Scientist: The target is the CRISPR type III-B/RAMP module-associated protein Cmr5 from Gammaproteobacteria: MQPRSQIVATAAFERINSRKDKSIEENKKYATLAHKLPTMVLQNGLAQATGFLLAKSEDHHKALLEDLTAVFKQVDAKLANIADDDKGEALHNEIIQSDLHQIMRYTREALEIAGWLRRYVQGVLKIDATGEVNDDHHNPAEAK

The starting design is a 65-residue minibinder: SEDEMEEFRMEFWEKMFDLAEKNPEEFLKIFKEIAKKAKKGNPFYRFLKRTLYYLYLIAKKKLEQ

Modelled complex:
Amino acid sequence: MQPRSQIVATAAFERINSRKDKSIEENKKYATLAHKLPTMVLQNGLAQATGFLLAKSEDHHKALLEDLTAVFKQVDAKLANIADDDKGEALHNEIIQSDLHQIMRYTREALEIAGWLRRYVQGVLKIDATGEVNDDHHNPAEAK
Amino acid sequence: SEDEMEEFRMEFWEKMFDLAEKNPEEFLKIFKEIAKKAKKGNPFYRFLKRTLYYLYLIAKKKLEQ
């Protein structure tokens, strides 16, 4: 009986925490994309946002779509049984087949997921909204 | 801060989403006023319009059903 926001937060944390093993350059690309995701959804709609991520072949686009899929599967019972597709085609296919009620629900969920991913990018990966690395122990005088 | 603006945007969107679900006609009236002020060049209302544009399209489709 976990609140939905707790389920989303836990699943998103697991995805972002696993990215600590990625290079800082790859995580900067992921962070930039994650910060743009809410605007892509708000302005263009969820179908266009997930379609864009699916169409790109770069690692950070695939990773964000995979993370979005993984959290959706834990948050929305209708999506829990979609294939664990490494490219995110199953999620996108469900979205483009959705009726208005489903698309409104999925859109709300996607924005909540994106919000948690963005917060964890800043809090766990230490990358701010501009794509700059924020090291809490970093001493600017020591750096140069 | 950008984090505070994002939190405001999501909270505002959530309130407008609830309105669009329950009363899409009232939502559309509000959106049209926001769009009018955005057209006059107010950057805050441009930001609000961009936030709500897809929800506006959904609300229009709901009323056509």

How does it sit?

Colleague: All structures and binding outcomes here are computed, not measured. The binder's first helix lays Met10, Trp13 and Phe17 across a patch formed by the target's Leu42, Met104, Thr107, Arg108 and Leu111, while acidic side chains pair with the target's Arg108 and Arg118. Its third helix meets the target around Gln43, Gly45, Leu100 and Met104.

Scientist: Binder Tyr54 lies against the target's Gly45 and makes a backbone hydrogen bond with Leu42. Where does tyrosine 54 to glutamate stand relative to the parent, meaning the best design so far?

Colleague: Behind it in predicted binding, with no reliable placement on the target. Glycine leaves backbone exposed, which a flat ring probably covers better than a charged side chain.

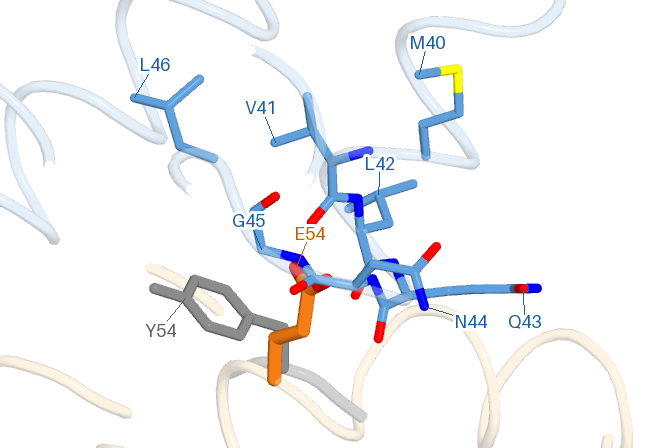
Tyrosine 54 to glutamate, overlaid on the parent's pose near target Leu42 and Gly45, with the old side chain gray, the new one orange and target residues blue. Only one of the repeated predictions is pictured each time, with dashes for its possible hydrogen bonds; a bond that most other predictions lack is treated as absent in the text.

Scientist: Binder Phe17 rests against the target's Met104 and Arg108. How does phenylalanine 17 to leucine affect recognition?

Colleague: Predicted recognition suffers, and the pose becomes uncertain. Leucine is still hydrophobic but may lack the breadth to span both side chains.

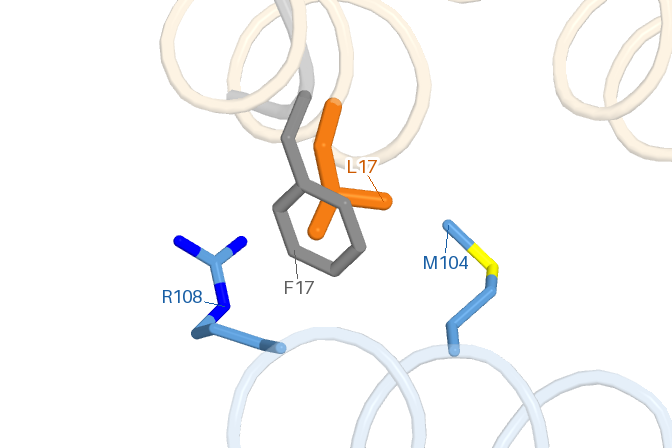
Phenylalanine 17 to leucine, beside target Met104 and Arg108.

Scientist: Is that edit worth synthesizing together with arginine 50 to lysine? Binder Arg50 leans on the target's Gln43.

Colleague: No, it is expected to bind worse, again without a dependable pose. Leu17 alone already does that, so the lysine's own effect is unclear.

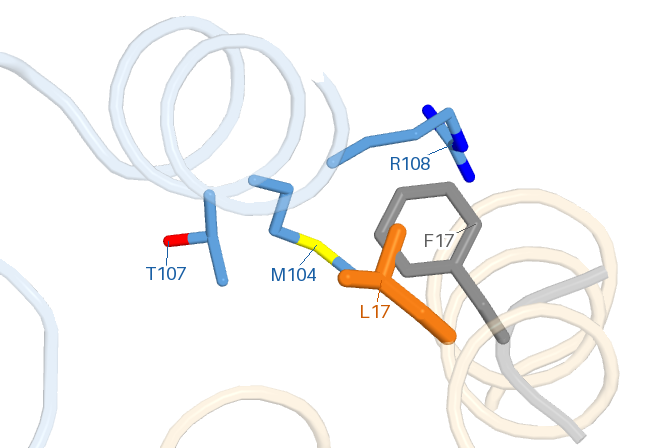
Phenylalanine 17 to leucine in the double variant, near target Met104, Thr107 and Arg108.

Scientist: Binder Asp3 forms a salt bridge with the target's Arg118 and a hydrogen bond to Gln122. Does aspartate 3 to glutamate make a stronger partner?

Colleague: No, a roughly equivalent one in the predictions, so the parent stays. Glu3 loses both bonds and only grazes Gln122, suggesting that these links near the helix tip contribute little.

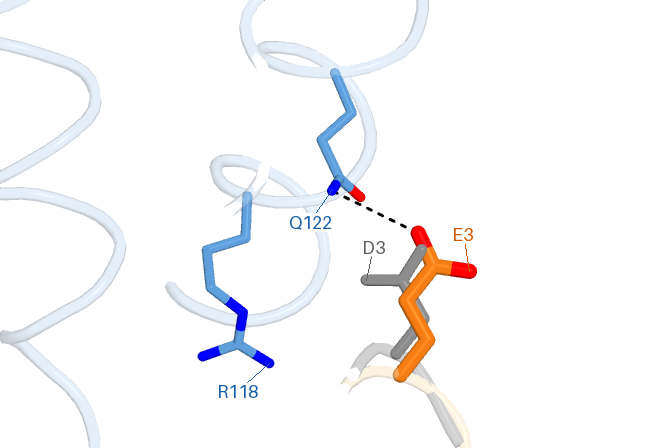
Aspartate 3 to glutamate, near target Arg118 and Gln122.

Scientist: Is tyrosine 54 to phenylalanine neutral? It keeps the ring beside the target's Leu42 and Gly45.

Colleague: No, it is predicted to be detrimental, and no clear binding mode emerges. Only the hydroxyl is removed, so that group apparently matters, although the parent's backbone hydrogen bond doesn't explain why.

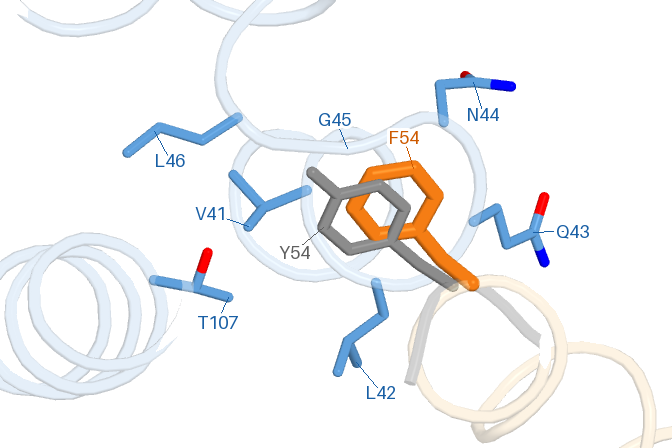
Tyrosine 54 to phenylalanine, overlaid on the parent's pose near target Leu42 and Gly45.

Scientist: Where does that edit stand when paired with arginine 9 to lysine? Binder Arg9 hydrogen-bonds to the target's Thr39 and lies along Leu42.

Colleague: Behind the parent in modelled binding, with the pose unresolved. Lysine offers fewer hydrogen-bond donors, but Phe54 alone could account for the decline.

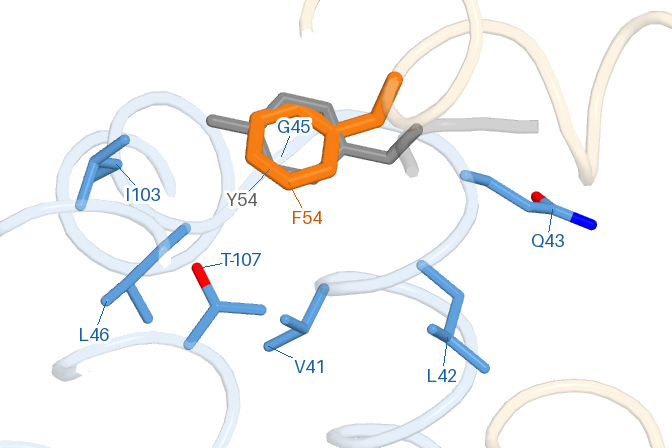
Tyrosine 54 to phenylalanine in the double variant, near target Leu42, Gln43 and Gly45.

Scientist: What do phenylalanine 17 to tyrosine and threonine 51 to serine together do to recognition? Phe17 covers the target's Met104 and Arg108, while Thr51 just brushes Leu42.

Colleague: Computed recognition suffers badly, and the binder has no trustworthy placement. Burying a hydroxyl at 17 could be costly, as could losing a methyl at 51; this variant can't separate them.

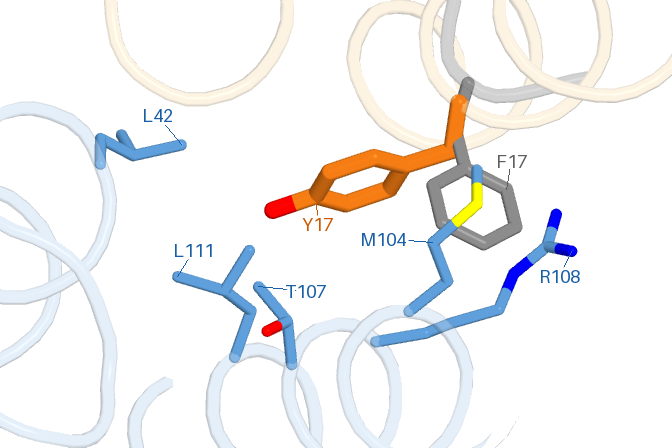
Phenylalanine 17 to tyrosine, overlaid on the parent's pose near target Met104, Thr107 and Arg108.

Scientist: Binder Leu55 and Lys62 only skim the target's Met104 and Leu100, respectively. Is leucine 55 to phenylalanine with lysine 62 to glutamine worth making?

Colleague: No, predicted binding is worse and the docking is uncertain. The ring might crowd its neighbours, and glutamine remains polar beside a hydrophobic surface, but neither edit is isolated.

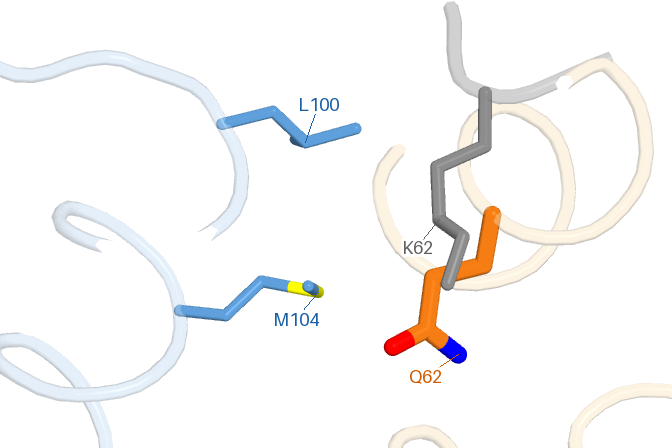
Lysine 62 to glutamine, near target Leu100 and Met104.

Scientist: Does lysine 62 to leucine alone, at that same faint contact with Leu100, give a stronger partner?

Colleague: Yes, a much stronger one by prediction, and it becomes the parent. Leu62 nestles against the target's Leu100 and Met104. Covering those greasy side chains with hydrocarbon instead of a charge likely explains the gain. Binder Glu14 loses its close packing with Arg108 along the way.

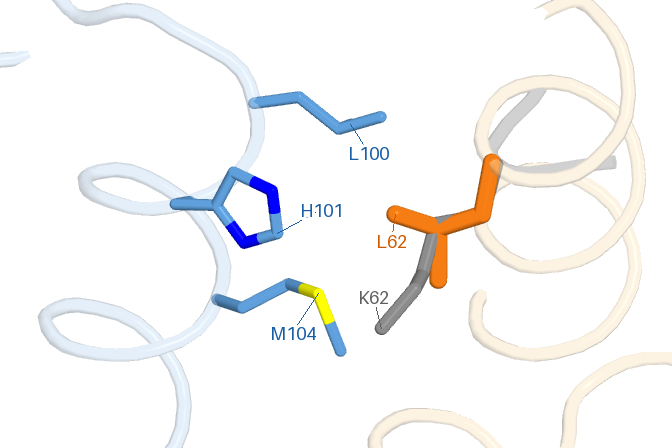
Lysine 62 to leucine, near target Leu100, His101 and Met104.

Scientist: Is aspartate 3 to alanine with phenylalanine 17 to tryptophan neutral? Asp3 pairs with the target's Arg118, and Phe17 still meets Met104 and Arg108.

Colleague: No, it is predicted to be very detrimental. Ala3 makes no lasting contact, while Trp17 keeps both partners and adds Thr107, so more contact needn't mean a better fit. Since Glu3 gives up the salt bridge harmlessly, I suspect tryptophan's bulk, though that is unproven.

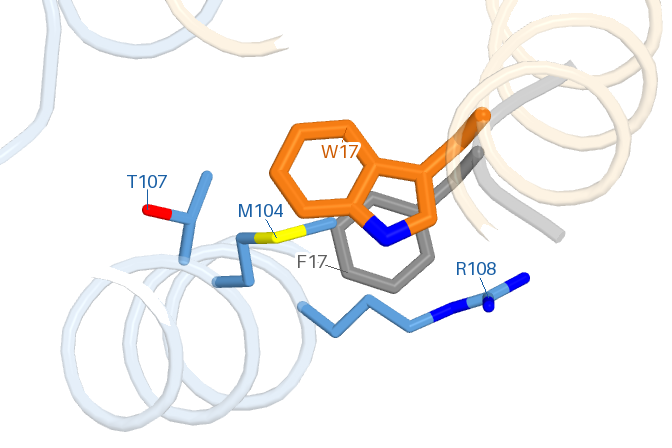
Phenylalanine 17 to tryptophan, beside target Met104, Thr107 and Arg108.

Scientist: Where does threonine 51 to alanine with lysine 61 to glutamate stand? Thr51 grazes the target's Leu42, and Lys61 lies against Leu100.

Colleague: Far behind in predicted binding, with no convincing pose. Glutamate reverses the charge and offers Leu100 less hydrocarbon, while alanine trims position 51. Either could be responsible.

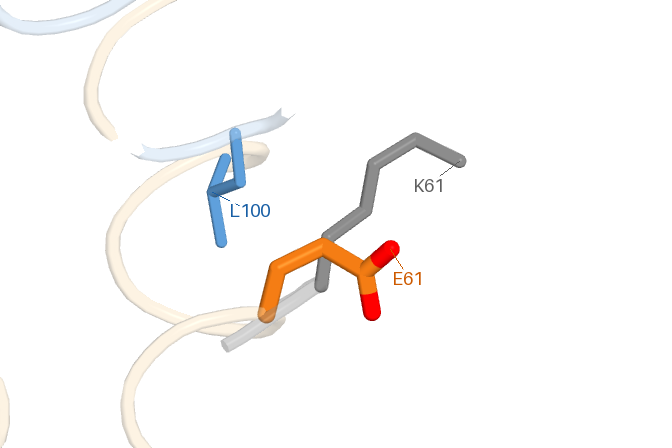
Lysine 61 to glutamate, beside target Leu100.

Scientist: How do aspartate 3 to glutamine and isoleucine 58 to phenylalanine affect recognition? Asp3 bridges to the target's Arg118, and Ile58 touches Leu100 and Met104.

Colleague: Predicted recognition improves, and both edits pass into the new parent. Phe58 keeps those contacts and also reaches the target's Ile103. Gln3 only brushes Gln122, and binder Glu6 takes over the salt bridge to Arg118. Fuller hydrophobic packing is a plausible cause, but the credit belongs to the pair.

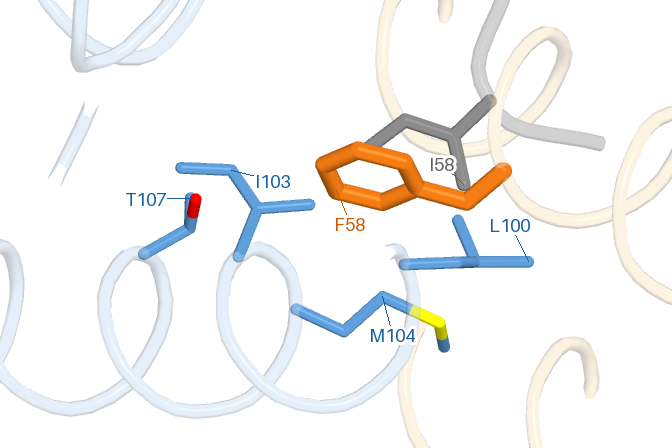
Isoleucine 58 to phenylalanine, among target Leu100, Ile103, Met104 and Thr107.

Scientist: With that ring against Leu100, Ile103 and Met104, is phenylalanine 58 to tyrosine worth synthesizing?

Colleague: No, it is expected to bind far worse, and its placement is unreliable. The added hydroxyl probably enters hydrophobic surroundings with no partner to replace the water it sheds.

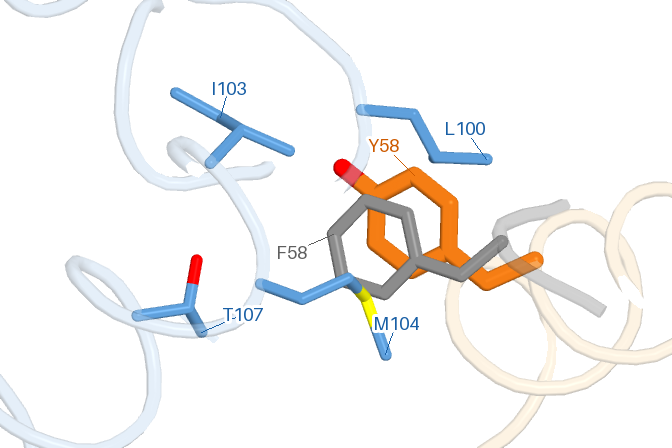
Phenylalanine 58 to tyrosine, near target Leu100, Ile103, Met104 and Thr107.

Scientist: Does threonine 51 to alanine by itself make a stronger partner? Thr51 has just that light touch on the target's Leu42.

Colleague: No, a much weaker one in the predictions, lacking a settled pose. So slight a contact doesn't explain it; threonine may support the local packing. This edit could also account for the earlier drop alongside Glu61.

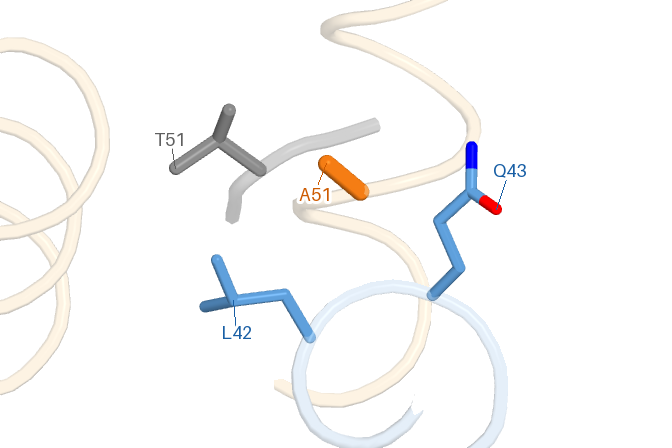
Threonine 51 to alanine, near target Leu42 and Gln43.

Scientist: Binder Phe31, in the second helix, has no persistent contact with the target. Is phenylalanine 31 to tyrosine neutral?

Colleague: No, it is computed to be strongly detrimental. Tyr31 makes no lasting contact either, so the interface offers no explanation. The hydroxyl may disturb the binder's own core.

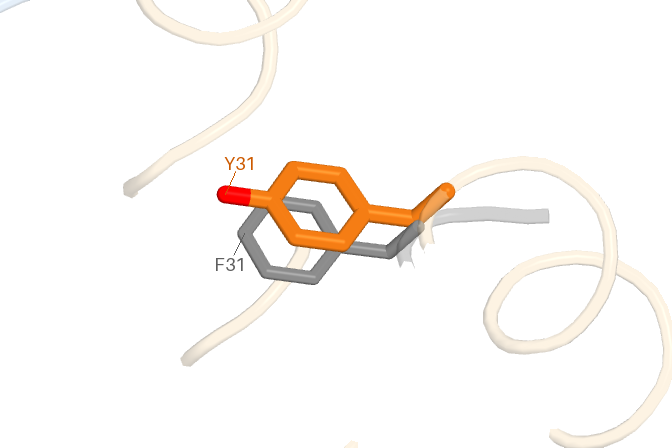
Phenylalanine 31 to tyrosine, with no target residue close enough to draw.

Scientist: Binder Glu6 now holds the salt bridge to the target's Arg118. Where does glutamate 6 to leucine stand?

Colleague: Far behind the parent in predicted binding. Leu6 sits against the target's Pro38 and Arg118, binder Met10 also reaches Pro38, and Glu7 picks up the salt bridge. But the binder loses Arg9's hydrogen bond to Thr39, Glu21's contact with Met104 and Phe58's with Ile103. The binder seems to shift, trading established contacts for less useful ones.

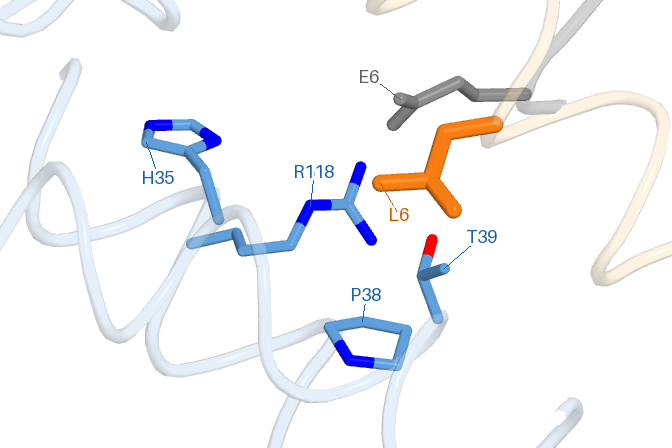
Glutamate 6 to leucine, near target Pro38, Thr39 and Arg118.

Scientist: In this parent, Tyr54 lies along the target's Gln43, Asn44 and Gly45 and hydrogen-bonds to Asn44's backbone. How does tyrosine 54 to glutamate affect recognition here?

Colleague: Predicted recognition suffers severely, with no credible pose. Glutamate has neither the ring nor a hydroxyl to donate a hydrogen bond. With the phenylalanine result, that suggests this site wants both.

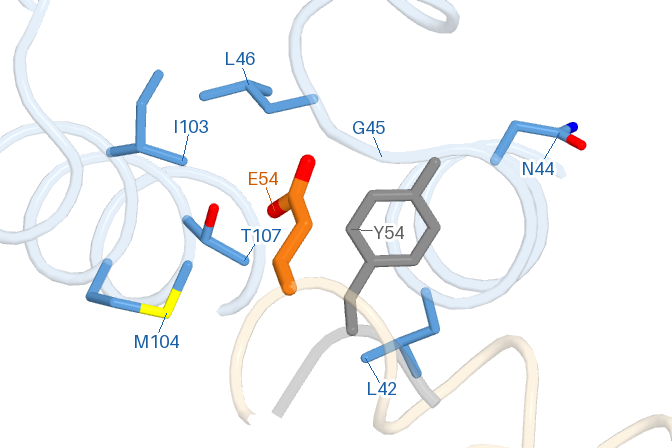
Tyrosine 54 to glutamate, near target Leu42, Asn44 and Gly45.

Scientist: Binder Arg9 hydrogen-bonds to the target's Thr39 and rests on Thr39 and Leu42. Is arginine 9 to asparagine worth making?

Colleague: No, it is expected to bind much worse. Asn9 is probably too short, keeping no stable contact. The target's Arg108 also loses its packing with binder Trp13 and its salt bridge with Glu14, so Arg9 may help seat the whole helix.

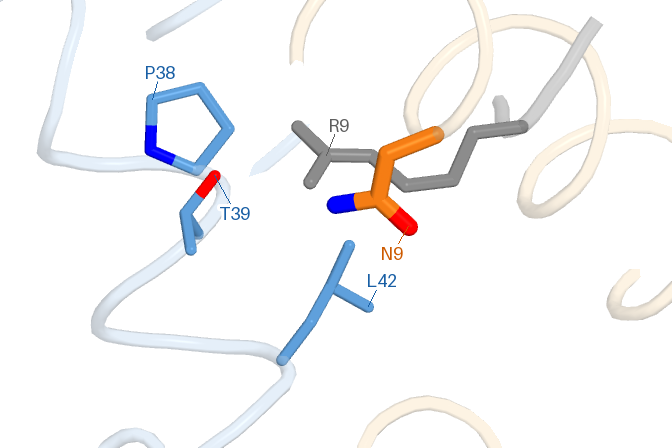
Arginine 9 to asparagine, near target Pro38, Thr39 and Leu42.

Scientist: Binder Glu14 lies against the target's Arg108 and forms a salt bridge with it. Does glutamate 14 to aspartate give a stronger partner?

Colleague: Yes, it is predicted to be stronger, and it is kept. Asp14 retains the salt bridge and adds a hydrogen bond to Arg108 involving backbone. The shorter side chain may hold the charge in place with less flexibility to lose.

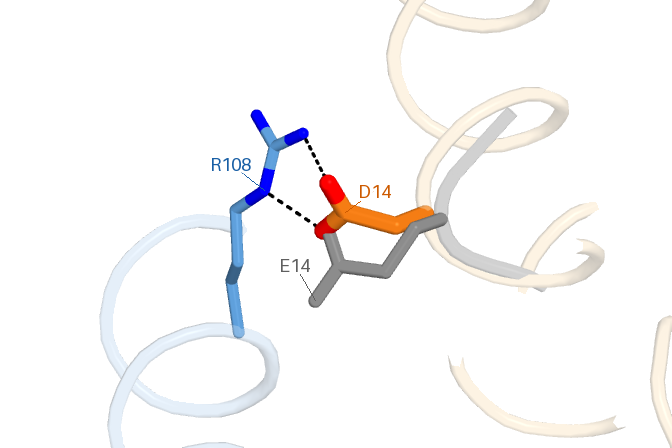
Glutamate 14 to aspartate, beside target Arg108.

Scientist: Which design is best overall?

Colleague: That one, combining Gln3, Asp14, Phe58 and Leu62. It has a confidently modelled interface and far better predicted binding than the start: SEQEMEEFRMEFWDKMFDLAEKNPEEFLKIFKEIAKKAKKGNPFYRFLKRTLYYLYLFAKKLLEQ

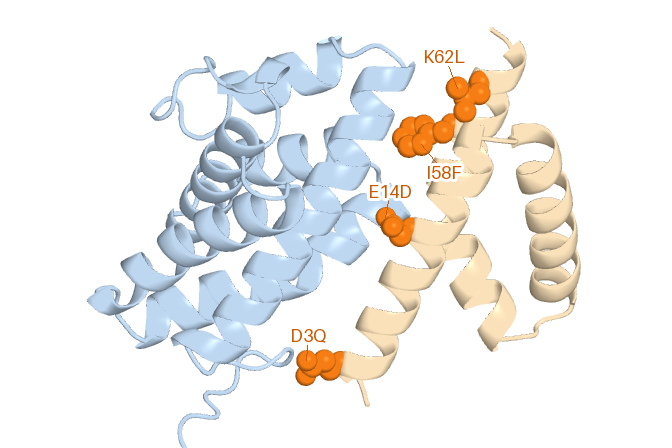
The final complex, with the target pale blue, the binder pale orange and side chains that differ from the start as orange spheres.

Scientist: What does this target want from a binder?

Colleague: The predictions favor hydrophobic cover for the target's Leu100, Ile103 and Met104, supplied by binder Phe58 and Leu62 with Lys61 alongside. Binder Met10, Trp13 and Phe17 cover the neighbouring patch from Leu42 to Arg108 and Leu111, and no variant replacing Phe17 matches its parent. The polar contacts they favor are Asp14 and Asp18 at the target's Arg108, Glu6 near Arg118, a long Arg9 reaching Thr39, and Tyr54, with ring and hydroxyl, along Gln43 to Gly45. Position 3 appears more forgiving.

They argue against adding a hydroxyl at binder positions 31 or 58, putting leucine at 6, and shortening Arg9 to asparagine or Thr51 to alanine. Even residues with little or no target contact can matter to predicted binding.